# A minibinder against a Limosilactobacillus Mrr-like domain

A phenylalanine in a loop of the target stood out at this site, touched by side chains from two helices of the 64-residue starting binder. The target was the restriction system protein Mrr-like N-terminal domain-containing protein from Limosilactobacillus. All structures and effects on binding described here were predicted by computer, and none was measured at the bench.

Target: MFEYENLPRDKKEDYLELAILKYLQIVQEPVERAQVLAYLSEHDIFLPHEEFEPNSNGTDLKIKPRFSFALTSLEHAGLIYHPQHGIMALTDLGNKVRTSDTHIVKELVRSGWRKYNANKDKK

Starting binder: MTEKERFEKYLEKAKKMKNDPNIGLDMSDEELEELVKMLMEKGAKDSEAILFNILLYYVVFKPA

Co-folded model of the target and the binder:
Amino acid sequence: MFEYENLPRDKKEDYLELAILKYLQIVQEPVERAQVLAYLSEHDIFLPHEEFEPNSNGTDLKIKPRFSFALTSLEHAGLIYHPQHGIMALTDLGNKVRTSDTHIVKELVRSGWRKYNANKDKK
Amino acid sequence: MTEKERFEKYLEKAKKMKNDPNIGLDMSDEELEELVKMLMEKGAKDSEAILFNILLYYVVFKPA
């Protein structure tokens, strides 16, 4: 059975990036983080329900760390931006990229992190 | 709408996505049919959910 929980870490990251990106391309408008999570909880067949349950500390959903990292990766890739706190939207590039072209998305994410890390080191 | 009519509608849309030159999925029609059936059994409730999950299956789970 194909399940998200059995994916290695890098594939879990790819999964969430592509799922978030595809949802944003469907809705074509700015959305809150909660709207994205609600859509995935209700419509994504491969994410187990347990990801949307509170973690052992009871403060956040189990999916939140990887979900938040995926959002940061998409932002560094130039695929999304935040017009307001807690609200995300597609950039022009994010709207044009085909999610079936996974190599393009992955390279944009990798390049975006390299640029971010290089600038952080330069101060 | 009957479950059979829903399946036929979903399969038609899935085949359109598979053959769309801007998407294009390297899957047999038989594999696509079985995937649509599995997604319906697992609770996908409309065409959008079917297409969303087919794309994620293809890009993450299906071997290159």

That phenylalanine was target F46. The binder's third helix supplied most of the interface, with help from helix 2 and two loops. Each candidate was made by mutating the template, meaning the best binder up to that point.

## 1. N22→D, L56→W, Y57→M, F61→N

My read on these four mutations: a large predicted loss in affinity. In the template, loop residue N22 made a backbone hydrogen bond to target R98, while L56, Y57 and F61 on helix 3 covered a patch including target F2, Y15 and F46. The candidate could not be placed reliably. Disturbing that hydrophobic patch was a plausible cause, but no single mutation could be blamed.

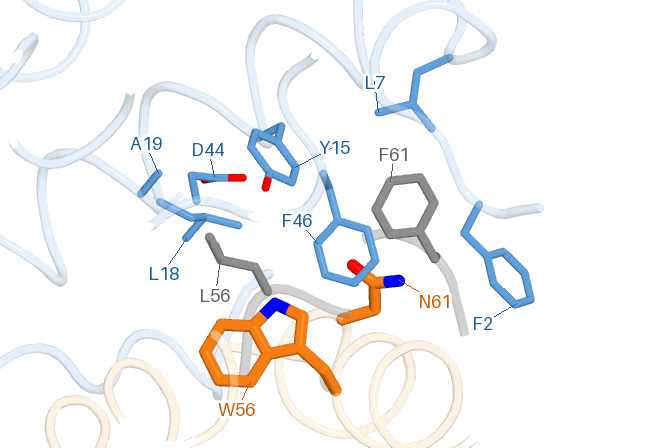
F61→N and L56→W laid onto the template's pose near target F2, Y15, L18 and F46, with old side chains gray, new ones orange and target residues blue. Here and below, any dashes link polar atoms that lie close in one sampled model; the text follows the consensus of the predictions, so the two can differ.

## 2. A49→Q

Against the template, A49→Q lost heavily on predicted binding. The alanine, on helix 3, only grazed target H43, and the glutamine candidate had no dependable pose. There may have been too little room for a longer side chain.

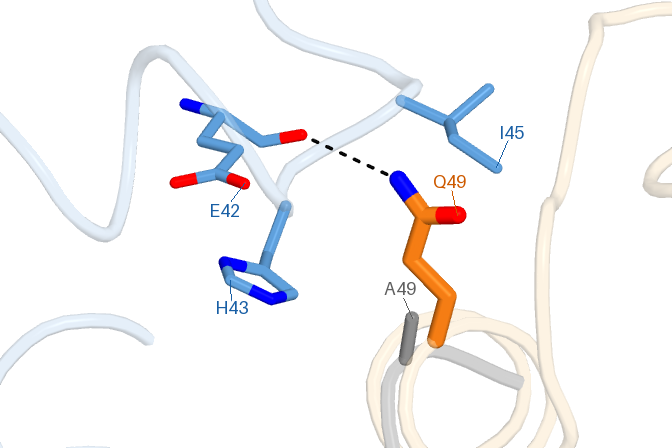
A49→Q beside target E42, H43 and I45.

## 3. A44→W

Bottom line on A44→W: much poorer predicted binding. This alanine, in the loop before helix 3, rested against target I45. With tryptophan the complex became uncertain, perhaps because the large indole could not fit where a methyl group had sat.

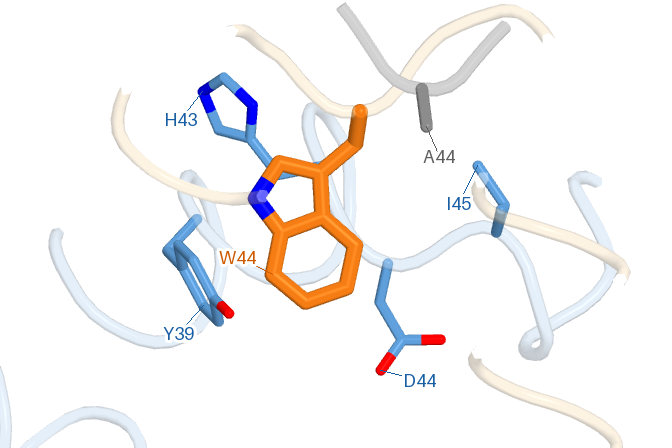
A44→W with target Y39, H43, D44 and I45.

## 4. P21→E, K42→W, F52→D, F61→W

Together, these mutations severely compromised modelled affinity. Loop residue P21 had brushed target R98, K42 on helix 2 had met target M1 and I45, and F61 had covered the patch around target F46. F52 on helix 3 had nestled among target A19, K22, Y39, L40 and D44. No trustworthy pose emerged. Burying a charged aspartate in place of F52 looked costly, though it was never tested alone.

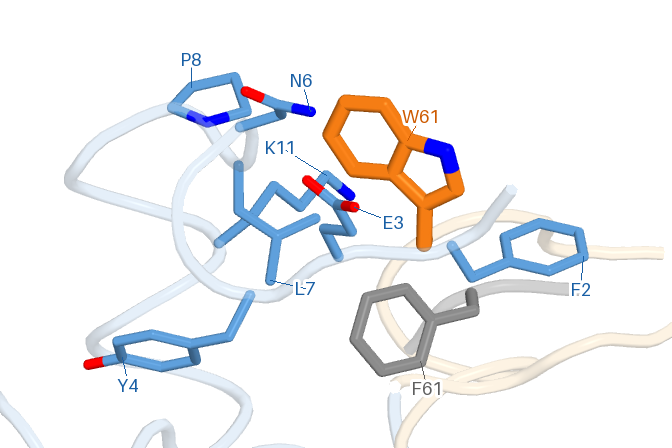
F61→W near target F2, E3, Y4 and L7.

## 5. F61→P

The F61→P candidate's predicted engagement with the target faded. Near the end of helix 3, the phenylalanine had reached target F2, E3, L7, Y15 and F46. Proline's contacts could not be established, but it lacks both the aromatic ring and the backbone NH used in helical hydrogen bonding.

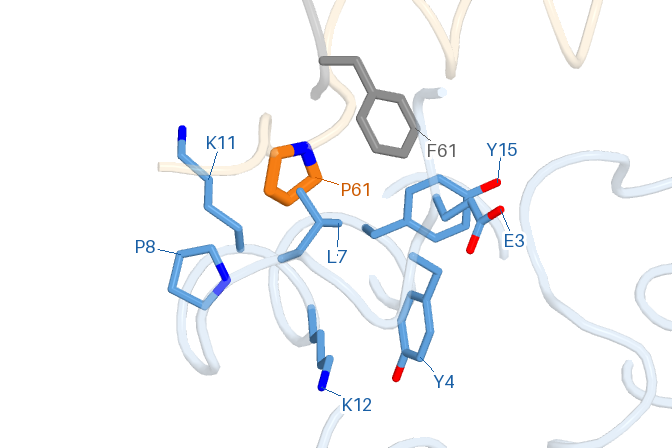
F61→P laid onto the template's pose, near target E3, Y4, L7 and Y15.

## 6. F61→M

My read on F61→M: a steep drop in predicted affinity. Methionine kept the position hydrophobic, yet the candidate found no convincing placement. I inferred that the patch lined by target F2, Y15 and F46 preferred a flat, rigid ring to a flexible chain.

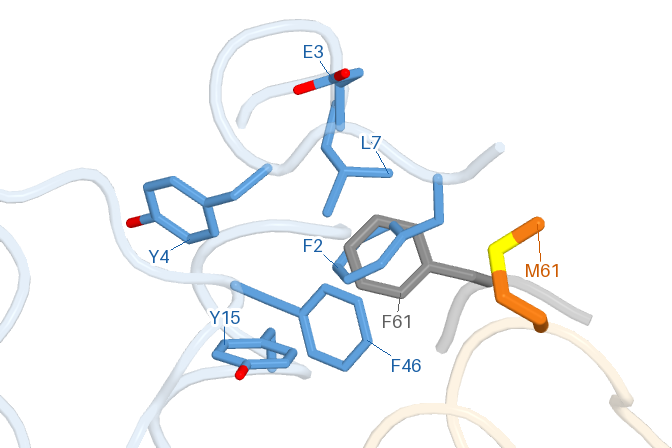
F61→M among target F2, L7, Y15 and F46.

## 7. A49→Y

Against the template, A49→Y fell far behind on computed binding. The alanine's light touch on target H43 gave way to an unresolved pose. An aromatic ring had now fared as poorly as glutamine, which suggested that size was the shared problem.

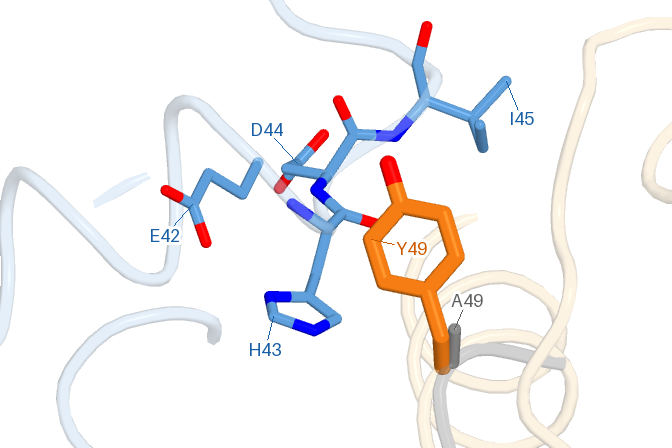
A49→Y overlaid on the template's pose, beside target E42, H43, D44 and I45.

## 8. F61→K

Bottom line on F61→K: far weaker modelled binding. There was no reliable geometry to inspect. Lysine removed the ring, as proline and methionine had, and would also have brought a charge toward nonpolar target F2, L7 and F46.

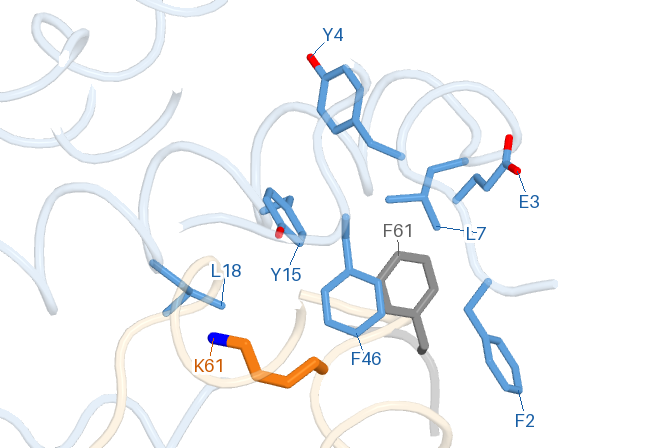
F61→K laid onto the template's pose, among target F2, L7, Y15 and F46.

## 9. N22→D, L55→Y, L56→W, V59→N

This set of mutations sharply compromised predicted affinity. Along helix 3, L55 had touched target K22 and S100, L56 had lain on target Y15, L18 and A19, and V59 had met target L18, S100 and T102. The candidate's position was left in doubt. Two bulky rings and a polar amide may have spoiled this aliphatic face, but their effects could not be separated from each other or from the loop mutation.

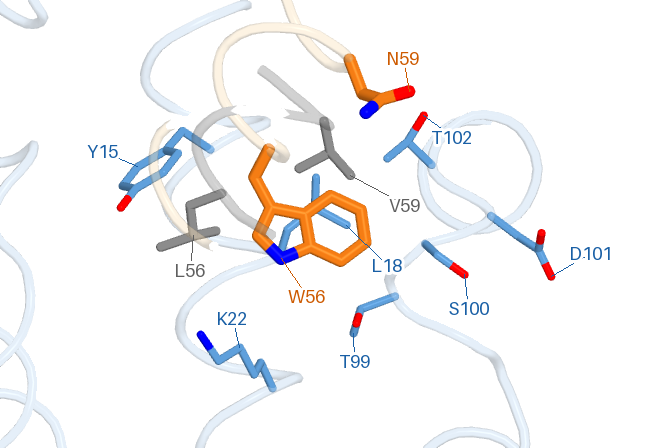
L56→W and V59→N with target Y15, L18, K22, S100 and T102.

## 10. V60→F

The V60→F candidate's predicted engagement with the target intensified greatly. Valine, on helix 3, had touched target L7 and Y15, whereas phenylalanine lay against D14, Y15 and L18 along a target helix. The broad ring probably covered that surface more fully. Nearby, binder L55 gained target T99, L56 traded target L18 for F46, and V59 lost target S100. This candidate became the template.

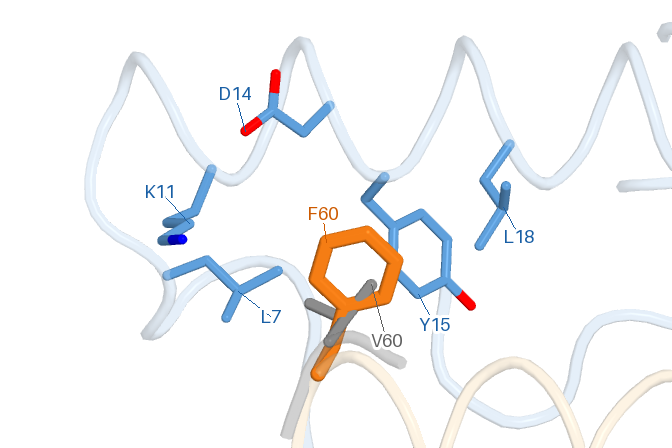
V60→F with target L7, K11, D14, Y15 and L18.

## 11. L55→E

My read on L55→E: a major loss in computed affinity. Leucine had leaned on target K22, T99 and S100. Glutamate might in principle have paired with that lysine, but no credible pose resulted. The position seemed to need nonpolar contact, perhaps with the lysine's hydrocarbon stem.

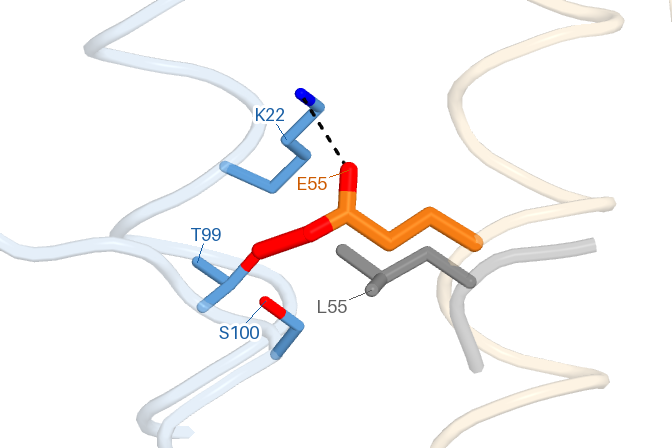
L55→E beside target K22, T99 and S100.

## 12. F60→M

Against the template, F60→M lost on predicted binding. Methionine kept target D14 and Y15 but exchanged target L18 for K11. Binder L56 moved its contact from target F46 back to L18, and V59 regained target S100, undoing two shifts that had accompanied phenylalanine. The thinner, flexible chain probably fitted the target helix less snugly.

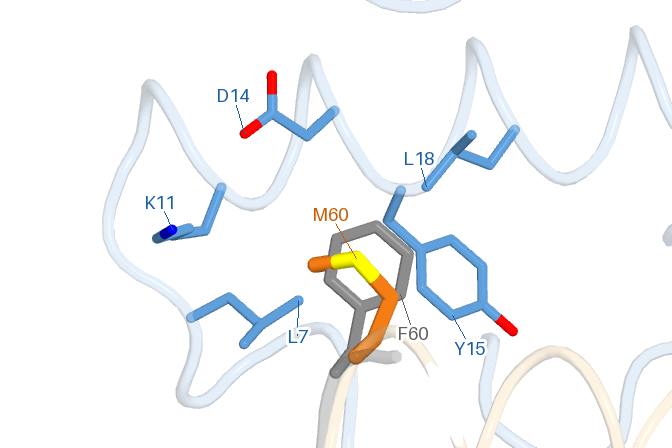
F60→M with target K11, D14, Y15 and L18.

## 13. N22→Y, K42→R, A44→I, Y57→A

Bottom line on these four: much poorer expected binding. Binder Y22 kept the backbone hydrogen bond to target R98 and also packed against it, while I44 and A49 both picked up target H43. However, R42 only skimmed target M1 and I45, L39 lost target F46, and A57 kept target F46 but no longer reached F2. Losing the Y57 ring may have outweighed the added contacts, though no candidate isolated it.

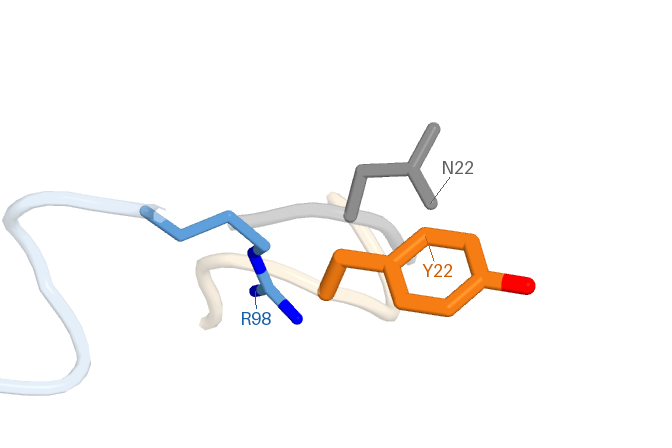
N22→Y beside target R98.

## 14. N22→D, I23→V, M38→Y, L55→V

In combination, these mutations boosted predicted affinity. On helix 2, Y38 settled against target F2, which methionine had scarcely reached. V55 kept target K22 while releasing T99 and S100. In the loop, V23 preserved a backbone hydrogen bond to target S100, but D22 lost the one to target R98.

Elsewhere, binder F52 gained target Y23 and I26, L56 regained target L18, and L39 lost target F46. Fuller aromatic packing could have explained the gain, but the credit belonged to the set. All four mutations joined F60 in the new template.

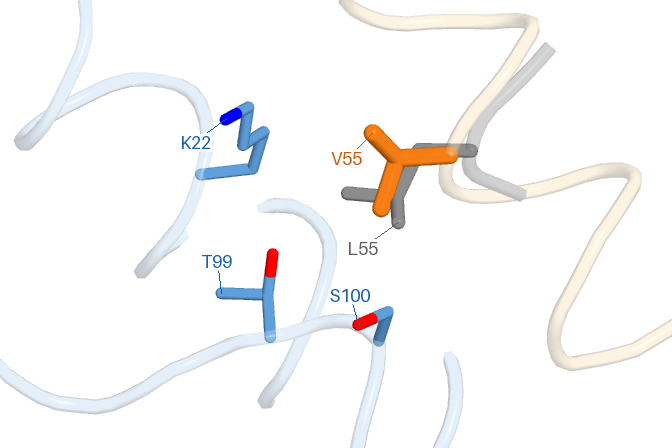
L55→V beside target K22, T99 and S100.

## 15. P63→N

The P63→N candidate's modelled engagement fell away sharply. The proline, in the binder's C-terminal tail, had no persistent contact with the target, and the candidate could not be positioned with confidence. The contacts did not explain this result.

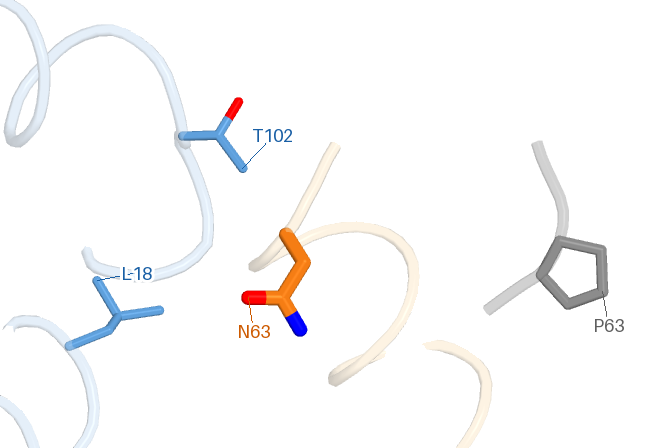
P63→N overlaid on the template's pose, with target L18 and T102.

## 16. F60→Y

My read on F60→Y: a large fall in predicted affinity. Tyrosine added only a hydroxyl to the ring lying on target D14, Y15 and L18, yet the pose became unreliable. That hydroxyl may have been crowded, or buried without a hydrogen-bond partner.

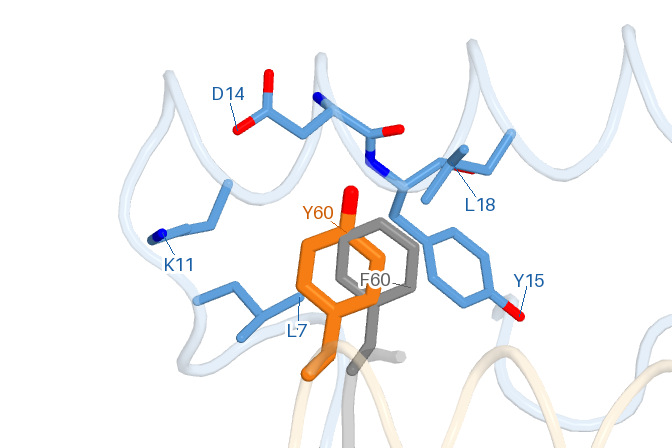
F60→Y among target L7, D14, Y15 and L18.

## 17. V59→G

Against the template, V59→G lost by a wide margin on predicted binding. Valine had bridged target L18, S100 and T102, and the glycine candidate gave no clear placement. Glycine offered no side chain to fill that space and may also have loosened helix 3.

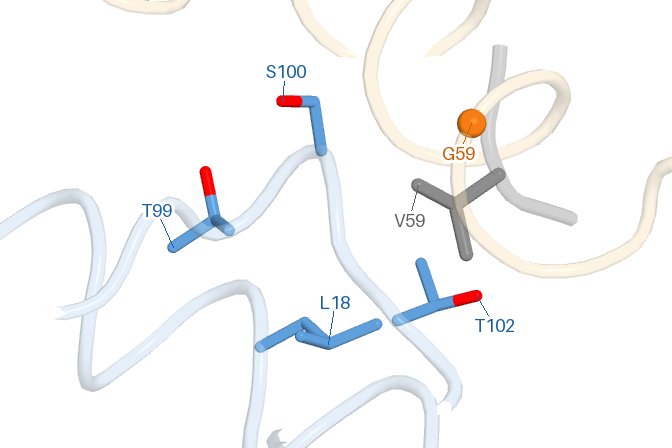
V59→G with target L18, T99, S100 and T102.

## 18. E12→K, K13→E, F61→W, P63→N

Bottom line on this combination: poorer predicted binding. Binder positions 12 and 13 on helix 1, like 63 in the tail, made no lasting target contact before or after. W61 retained target F2, E3, L7 and F46 but swapped Y15 for Y4. Binder E48 gained target H43 and a hydrogen bond to target Y39, while E48 and F52 lost target I26 and V59 lost target T102. The larger ring may have shifted the helix, but P63→N had been damaging alone, so the cause stayed open.

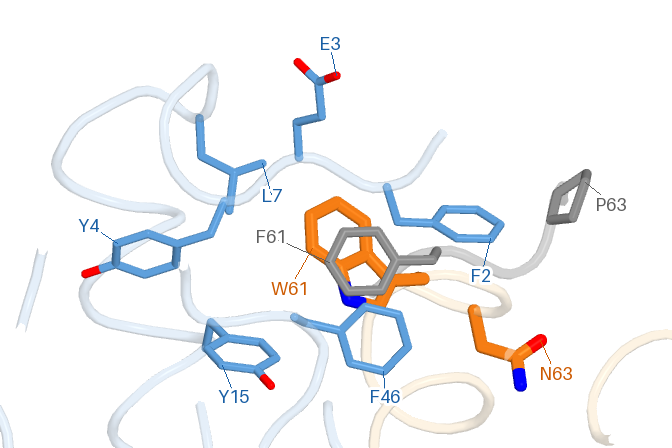
F61→W and P63→N, with target F2, Y4, L7, Y15 and F46.

## The final design

Candidate 14 was the best overall, carrying N22→D, I23→V, M38→Y, L55→V and V60→F. Its predicted binding was far better than the starting binder's, and its interface was modelled with confidence.

Final binder: MTEKERFEKYLEKAKKMKNDPDVGLDMSDEELEELVKYLMEKGAKDSEAILFNIVLYYVFFKPA

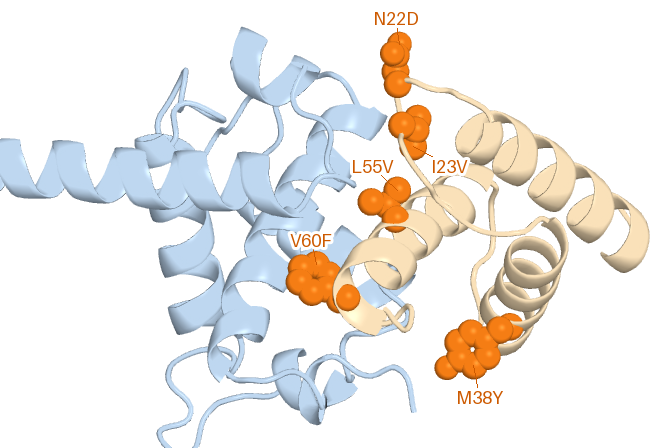
The final complex, with the target pale blue, the binder pale orange and side chains that differ from the start as orange spheres.

## What this target wants

The predictions favored a largely hydrophobic face on binder helix 3, ending in two phenylalanines. F60, against target D14, Y15 and L18, gave the only gain traced to a single mutation and outperformed valine, methionine and tyrosine. F61, against target F2, L7, Y15 and F46, was preferred to proline, methionine and lysine.

The rest of that face paired aromatic F52 and Y57 with aliphatic V55, L56 and V59, while N53 hydrogen-bonded to the backbone of target H43 and I45. Outside it, binder Y38 met target F2, and V23 made a backbone hydrogen bond to target S100. Support for positions 23, 38, 52, 53, 56 and 57 came only from contacts or grouped mutations.

The predictions also favored keeping the small alanines at binder positions 44 and 49, next to target I45 and H43, and the proline at 63 despite its lack of steady contacts. They argued against bulk at 44 or 49, glutamate at 55, glycine at 59, and giving up either phenylalanine at 60 and 61.